Scientist: The target is an ABM domain-containing protein from Streptomyces, possibly just one domain of it. The site spans a helical stretch and the neighbouring strands and loops.

Target sequence: MSVHSFRAKIKPAKIAEMEEAGDKMFAAIAAARPEGVRYAWTKLEDGETYVFLVEFENDDNTPLLAVPAFKEVMATLKSEWIAEPLVVERLTPIGSYKLF

Starting antibody Fv: VH: EVQLVQSGAEVKKPGASVKVSCKASGYTFRDYDMHWVRQAPGQGLEWIGYIDLLFRLKTYRRKFQGRVTMTADTSTSTVYMELSSLRSEDTAVYYCARANESPKEPLGLDYWGQGTLVTVSS VL: DVQVTQSPSSLSASVGDRVTITCRSSQSVVNSNGKNLLSWYLHKPGKAPQLLIYEASNRFSGVPDRFSGSGSGTDFTLTISSLQPEDFATYYCQQYYSDPWTFGQGTKVEIK

Structure prediction before any mutation:
């Protein structure tokens, strides 16, 4: 089991586009019902910085990559939407209640 | 000026492991995925899997799951592929290849390493 | 999984000949932006594969005009308009639409 966080500062002009694509992506993920993954998008109070959290049961096989909408969103995020390099961290779960 | 330079040829016995390195230069290492592809003698190209260096995500073709591990060292811009429990049919040239999946112009595998021959024999 | 199948498996040709290789995928490789995620590679023994065509029809940087790709959805074609001595090689199509990425069996182009 692994947990990852991605902190992304988003270009202001791209926020509406990104959130619309995110809505479609999460609908596609929900329809595909991938096993062994938890995934969330959150936004900071500045309205421009996002923290994406993901938990995988198996590090060596990411079920989200089988969802084409997820792959397209990740590719667009890194090439068009981010204003600054992503901050990516692998997290060690210490404790959880209904979140991980 | 993109370059992918792989480690040298290896000779292994059945049941051993091999770890092949792929050192990248000429681009921002974590912005592109690194794929691994092999070619056994007399066979075509076979995709093994990849590591996403930015999001730190990995996936492998089902036949390799449990025997392959891909890792990266960002400080040296190097990706590693380790294949364990080697069999004679794992004799092949192993290539690393960079994936370019830009939404405006997705190219697939645009630059390749020179290949690493792994020979598995008793 | 998406399978891709090439035809023919081999062919013999002379310098100056027009060569056509076909590739068929088991399902559509078109993404949500309408792009055909199919590429073609040239591979010579002892060398790394080289990208020729991406998005079914776009030439990669430095690829000569004699190489062209066409097709959409499930049916694709690589054409070499006038075969040169350096073009004797094995050619692979590859889908990069969905995991696992898959290659065709290859087409060996040999000197007649």
């Amino acid at each position: 089991m692994s947990v990852h966080s991605f902190r992304a500062k988003i270009k202001p002009a791209k926020i509406a586009e990104m959130e619309e694509a995110g809505d479609k992506m999460f609908a596609a993920i929900a329809a595909a019902r991938p096993e062994g993954v938890r995934y969330a998008w959150t936004k900071l109070e500045d309205g421009e910085t996002y923290v994406f959290l993901v938990e995988f049961e198996n590090d060596d096989n990411t079920p989200l990559l089988a969802v084409p909408a997820f792959k397209e969103v990740m590719a667009t995020l890194k090439s068009e939407w981010i204003a600054e390099p992503l901050v990516v961290e692998r997290l060690t779960p210490i404790g959880s209640y209904k979140l991980f | 000026e993109v370059q992918l330079v792989q480690s040298g040829a290896e000779v292994k016995k059945p049941g051993a492991s091999v770890k092949v390195s792929c050192k990248a230069s000429g681009y921002t290492f974590r912005d592109y995925d690194m794929h691994w592809v092999r070619q056994a003698p007399g066979q075509g190209l076979e995709w093994i899997g990849y590591i996403d260096l930015l999001f730190r995500l990995k996936t492998y073709r089902r036949k390799f799951q449990g025997r392959v591990t891909m890792t990266a060292d960002t400080s040296t811009s190097t990706v590693y592929m380790e294949l364990s429990s080697l069999r004679s049919e794992d004799t092949a040239v192993y290539y690393c290849a960079r994936a370019n999946e830009s939404p405006k112009e997705p190219l697939g595998l645009d630059y390749w390493g020179q290949g690493t021959l792994v020979t598995v024999s008793s | 999984d998406v399978q891709v199948t090439q035809s023919p498996s081999s062919l013999s040709a002379s310098v100056g000949d027009r060569v056509t290789i076909t590739c068929r995928s088991s399902q559509s490789v078109v993404n949500s932006n309408g792009k055909n995620l199919l590429s073609w590679y040239l591979h010579k023994p002892g060398k790394a594969p080289q990208l020729l065509i991406y998005e079914a029809s776009n030439r990669f940087s430095g690829v000569p005009d004699r190489f062209s790709g066409s097709g959409s959805g499930t049916d694709f074609t690589l054409t070499i308009s006038s075969l040169q001595p350096e073009d004797f090689a094995t050619y692979y199509c590859q889908q990069y639409y969905s995991d696992p990425w898959t290659f065709g069996q290859g087409t060996k182009v040999e000197i007649k």

Colleague: All structures and outcomes here are computed, not measured. Numbering is sequential along each chain. Antibody residues are marked heavy or light, and the rest belong to the target.

Scientist: The first candidate changes F to Y at heavy position 55 and S to Y at light position 98. The phenylalanine sits among target F6, M74, L77, K78 and L86, while the serine has no lasting contact. What happens?

Colleague: The pair is predicted to boost binding, giving the best design so far. Heavy Y55 keeps those neighbours and adds hydrogen bonds to the backbone of M74 and K78, while light Y98 rests against P68. Either substitution could account for the gain.

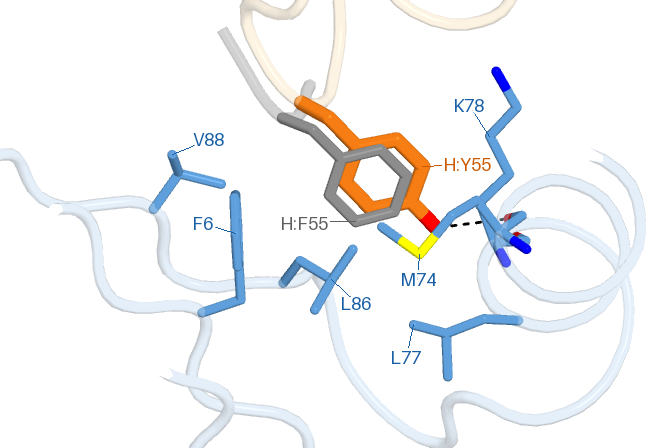
F to Y at heavy position 55, old side chain gray and new orange, with target F6, M74, L77, K78 and L86 in blue. These views use one predicted model apiece and draw its polar contacts as dashes; some don't hold up in repeat predictions, and the text doesn't count them.

Scientist: Building on that, what about L to F at heavy position 57 and Y to L at light position 97? The leucine contacts F56, T62, L65 and F70, and the tyrosine lies on P68.

Colleague: They are predicted to be harmless but bring no gain, so neither is kept. Heavy F57 additionally reaches F6 and M74, whereas light L97 only grazes K71. A gain and a loss may cancel.

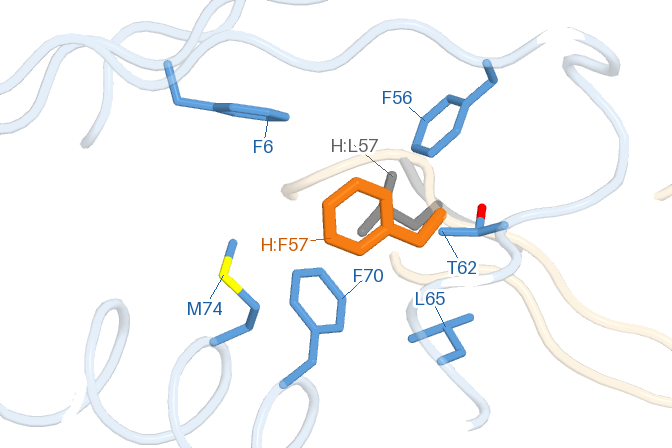
L to F at heavy position 57, with target F6, F56, L65, F70 and M74.

Scientist: Next come K to Y at heavy position 58 and S to N at light position 32. The lysine has a salt bridge to D60 and backbone hydrogen bonds with T62. The serine hydrogen-bonds to E72.

Colleague: This candidate ranks worse. Heavy Y58 bonds to D59 and N61 instead, while light N32 still holds E72. Losing the salt bridge and backbone pairing is the likelier cost.

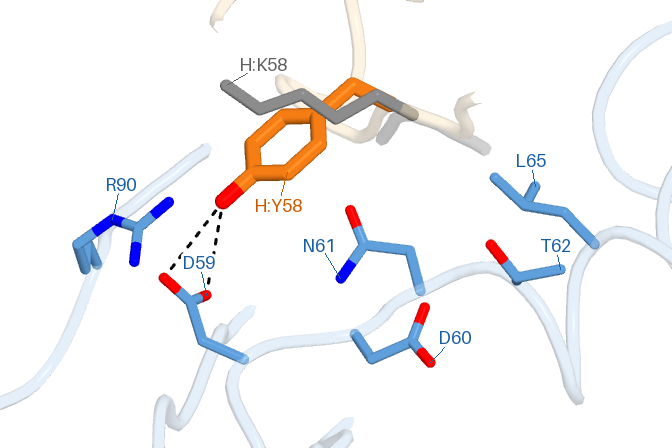
K to Y at heavy position 58, with target D59, D60, N61 and T62.

Scientist: And Y to F at heavy position 55, with Y to L at light position 97? The first tyrosine bonds to the backbone of M74 and K78, and the second contacts P68.

Colleague: Together they are predicted to diminish binding. Both replacements keep the packing, but heavy F55 lacks the hydroxyl for those hydrogen bonds, which suggests that they matter.

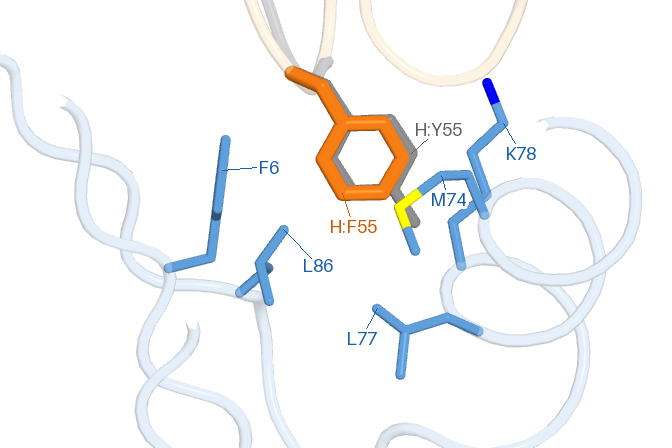
Y to F at heavy position 55, with target F6, M74, L77, K78 and L86.

Scientist: Take three heavy substitutions: Y to Q at position 50, D to W at 52 and L to D at 57. The tyrosine touches L65, the aspartate pairs with K78, and the leucine meets F56, T62, L65 and F70.

Colleague: The set is predicted to be harmful. Heavy Q50 bonds to K71, heavy W52 lies against L65, K71, M74 and A75, and heavy D57 turns to N61. These contacts probably cannot repay the lost salt bridge and the leucine's hydrophobic packing.

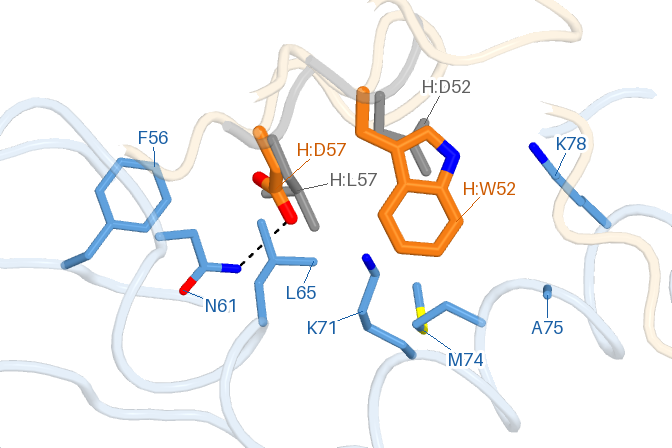
L to D at heavy position 57 and D to W at heavy position 52, with target F56, N61, L65, K71 and K78.

Scientist: What of T to N at heavy position 59, E to Q at heavy position 101 and Y to H at light position 97? The threonine bonds to N61 and touches L65, the glutamate pairs with K71, and the tyrosine contacts P68.

Colleague: The ranking hardly moves, and the best design so far stands. Heavy N59 keeps L65, light H97 keeps P68, and heavy Q101 just brushes A75. The lost hydrogen bond and salt bridge seem dispensable here.

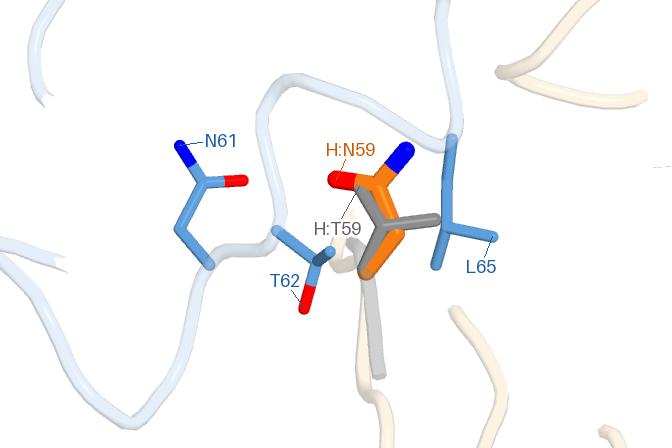
T to N at heavy position 59, with target N61, T62 and L65.

Scientist: Now consider L to M at heavy position 54 and D to N at light position 99. The leucine leans on K78 and L86, and the aspartate forms a salt bridge with K71.

Colleague: This is predicted to be helpful, and both substitutions carry forward. Heavy M54 keeps the same partners. Light N99 lies against K71 and hydrogen-bonds to it and to the L65 backbone. An amide can donate a hydrogen bond where a carboxylate cannot, which may contribute, though neither substitution is isolated.

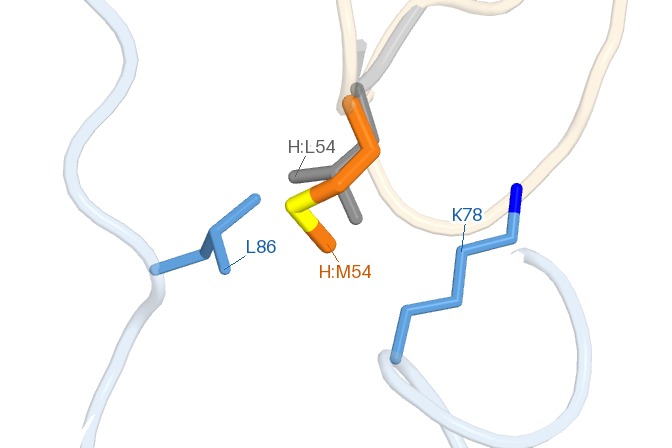
L to M at heavy position 54, with target K78 and L86.

Scientist: How about R to L at heavy position 30, D to M at heavy position 52 and Y to R at light position 97? The arginine bonds to the L86 backbone, the aspartate pairs with K78, and the tyrosine touches P68 and now bonds to E72.

Colleague: That ranks worse. Heavy L30 only skims K78, heavy M52 contacts L65 and K71, and light R97 retains just P68. Heavy K58 also loses its bonds with T62, so the cost may be spread over several polar contacts.

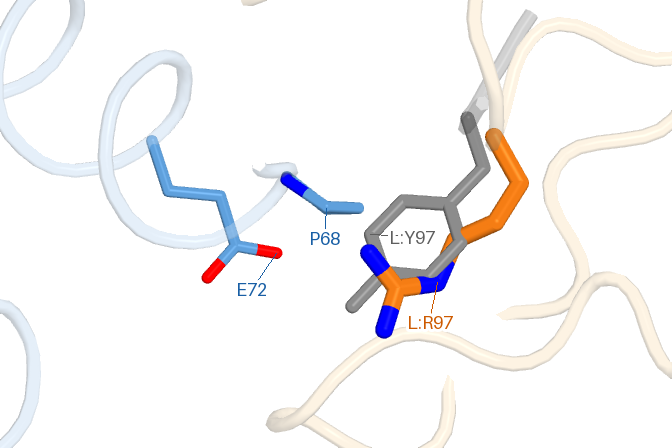
Y to R at light position 97, with target P68 and E72.

Scientist: Another candidate has R to T at heavy position 30, L to F at heavy position 57 and Y to L at light position 97. Beforehand, the arginine holds the L86 backbone, the leucine meets F56, T62 and F70, and the tyrosine contacts P68 and E72.

Colleague: It is predicted to diminish binding. Heavy F57 adds F6, L65 and M74, but heavy T30 loses contact, light L97 is left with glancing contacts, and heavy R56 leaves V88. The larger ring apparently cannot offset those losses.

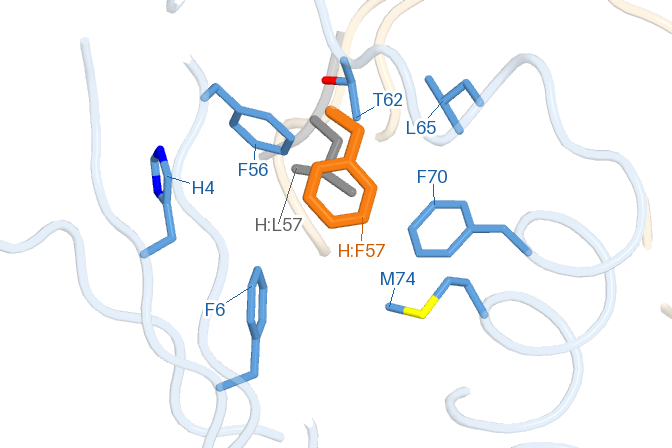
L to F at heavy position 57, with target H4, F6, F56, F70 and M74.

Scientist: In the light chain, what about Y to I at position 97 and N to E at 99? The tyrosine engages P68 and E72, and the asparagine bonds to K71 and the L65 backbone.

Colleague: The pair ranks far worse. Light I97 scarcely reaches P68. Light E99 touches L65 and forms a salt bridge with K71, but loses the backbone bond. Charge pairing seems a poor replacement for the hydrogen bonds and packing given up.

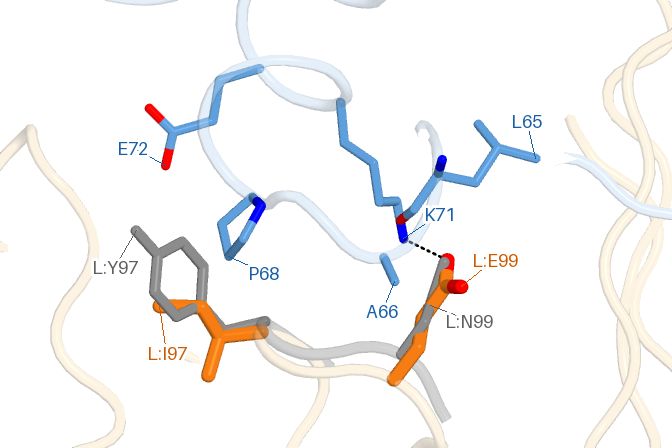
N to E at light position 99 and Y to I at light position 97, with target L65, P68, K71 and E72.

Scientist: Then there are M to Y at heavy position 54, S to H at light position 32 and W to Q at light position 101. The methionine rests on K78 and L86, the serine bonds to E72, and the tryptophan grazes K71.

Colleague: These are predicted to boost binding and become the best design so far. Heavy Y54 keeps the packing and adds a bond to the L86 backbone. Light H32 bonds to and lies against E72, while light Q101 remains marginal. Elsewhere, the backbones of light Y96 and light Y97 bond to K71, and heavy P103 reaches S79. Salt bridges from heavy D33, heavy D52 and heavy E101 disappear, so the combined fit probably outweighs them.

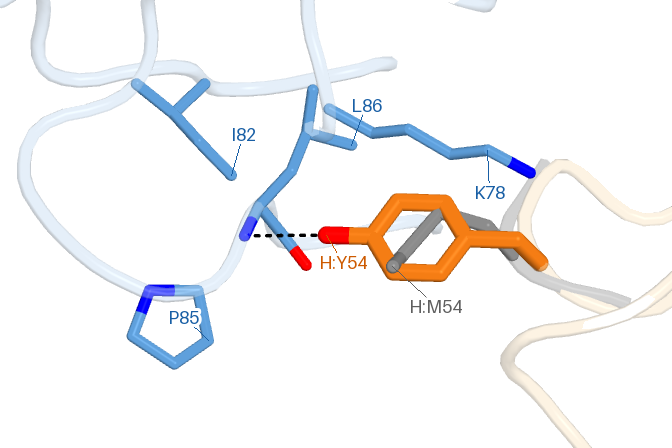
M to Y at heavy position 54, with target K78, I82, P85 and L86.

Scientist: What follows from Y to I at heavy position 55 and Y to D at light position 97? The heavy tyrosine fills its pocket and bonds to M74 and K78. The light one touches P68 and bonds through its backbone to K71.

Colleague: They are predicted to be very harmful. Heavy I55 retains only F6 and M74, and light D97 keeps the K71 bond but sits near the similarly charged E72. An underfilled pocket and repulsion are both plausible causes.

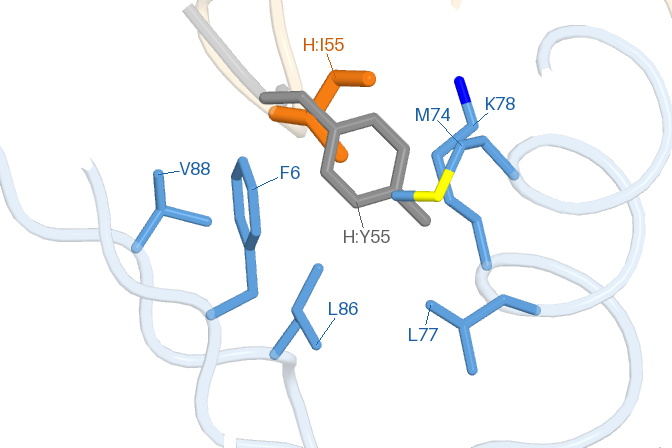
Y to I at heavy position 55, with target F6, M74, L77, K78 and L86.

Scientist: Suppose the same two tyrosines, with the same contacts, change by Y to I at heavy position 55 and Y to S at light position 97.

Colleague: This also ranks far worse. Heavy I55 again meets only F6 and M74, and light S97 brushes P68 and K71. The drop occurs without an added negative charge, pointing toward lost tyrosine contacts.

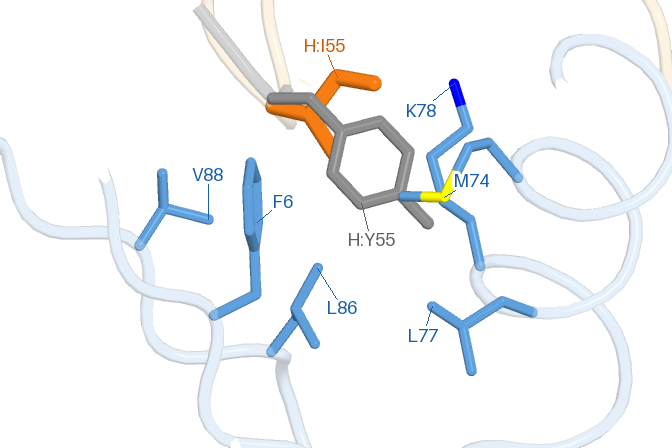
Y to I at heavy position 55, with target F6, M74, K78, L86 and V88.

Scientist: And L to V at heavy position 57, E to R at heavy position 101 and Y to I at light position 96? The leucine contacts F56, T62 and F70, the glutamate skims K71 and A75, and the tyrosine's backbone bonds to K71.

Colleague: The combination is predicted to diminish binding sharply, and the antibody sits differently on the target. Heavy V57 lies on L65 and A66, heavy R101 brings positive charge near K71, and light I96 hardly reaches P68. Repulsion and lost packing may contribute, but the shift obscures individual effects.

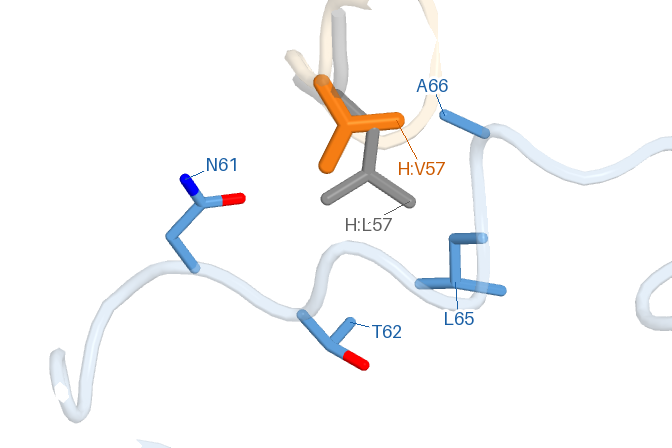
L to V at heavy position 57, the old binder overlaid on the new pose, with target N61, T62, L65 and A66.

Scientist: How do K to H at heavy position 104 and Y to Q at light position 97 fare? The lysine grazes E80, and the tyrosine contacts P68 and K71.

Colleague: They are predicted to be harmless, with no advantage, and are not kept. Heavy H104 rests on E80 and bonds to it. Light Q97 loses P68 but keeps its backbone bond to K71, so the changes may balance.

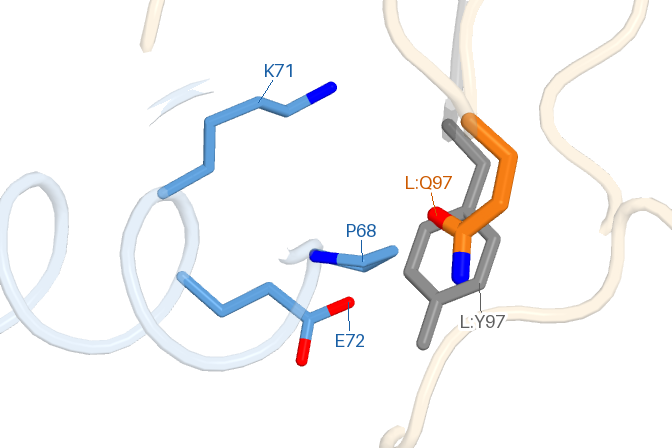
Y to Q at light position 97, with target P68, K71 and E72.

Scientist: In the heavy chain, what about D to S at position 31, Y to N at 55 and E to D at 101? The aspartate skims K78, the tyrosine occupies its pocket, and the glutamate brushes K71 and A75.

Colleague: That candidate ranks far worse. Heavy S31 stays marginal and heavy D101 gains a salt bridge with K78. Heavy N55 touches only F6 and M74 and lacks the backbone bonds, which is probably the main loss.

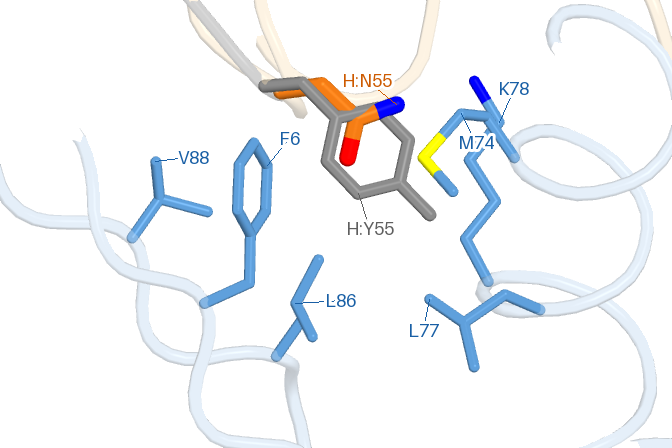
Y to N at heavy position 55, with target F6, M74, L77, K78 and L86.

Scientist: Which design is best overall?

Colleague: The one combining heavy Y54 and heavy Y55 with light H32, light Y98, light N99 and light Q101. It ranks far better than the start, and its interface is predicted with confidence.

Its sequence: VH: EVQLVQSGAEVKKPGASVKVSCKASGYTFRDYDMHWVRQAPGQGLEWIGYIDLYYRLKTYRRKFQGRVTMTADTSTSTVYMELSSLRSEDTAVYYCARANESPKEPLGLDYWGQGTLVTVSS VL: DVQVTQSPSSLSASVGDRVTITCRSSQSVVNHNGKNLLSWYLHKPGKAPQLLIYEASNRFSGVPDRFSGSGSGTDFTLTISSLQPEDFATYYCQQYYYNPQTFGQGTKVEIK

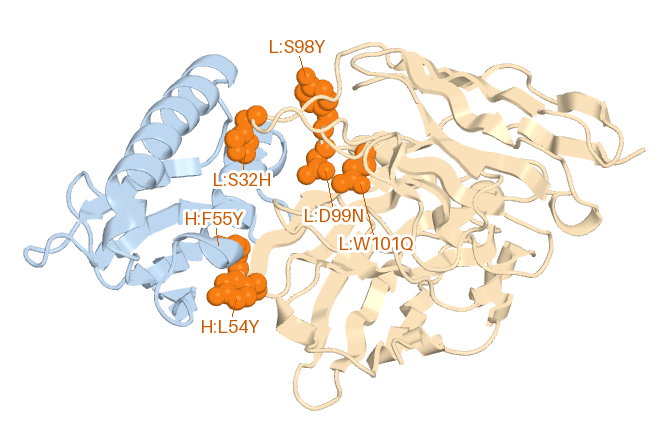
The whole final complex, target pale blue and binder pale orange, with side chains that differ from the start as orange spheres.

Scientist: So what does this target want from a binder?

Colleague: The predictions favor an interface centred on heavy CDR-H2. Tyrosines at heavy positions 54 and 55 pack around K78 and L86 while bonding to the target's backbone, with heavy Y55 also reaching F6, M74 and L77. Heavy position 57 suits a sizeable hydrophobic residue such as leucine against F56 and F70, and heavy K58 lies beside D60 with its backbone paired to T62. On the light chain, the favored design has histidine at 32 for E72, tyrosine at 98 for P68 and an amide at 99 for the L65 backbone.

Most evidence comes from combined substitutions, but it argues against shrinking heavy Y55 or removing its hydroxyl, making heavy position 57 small or charged, and placing like charges near K71 or E72. The predictions generally favor close packing and backbone hydrogen bonds over extra salt bridges.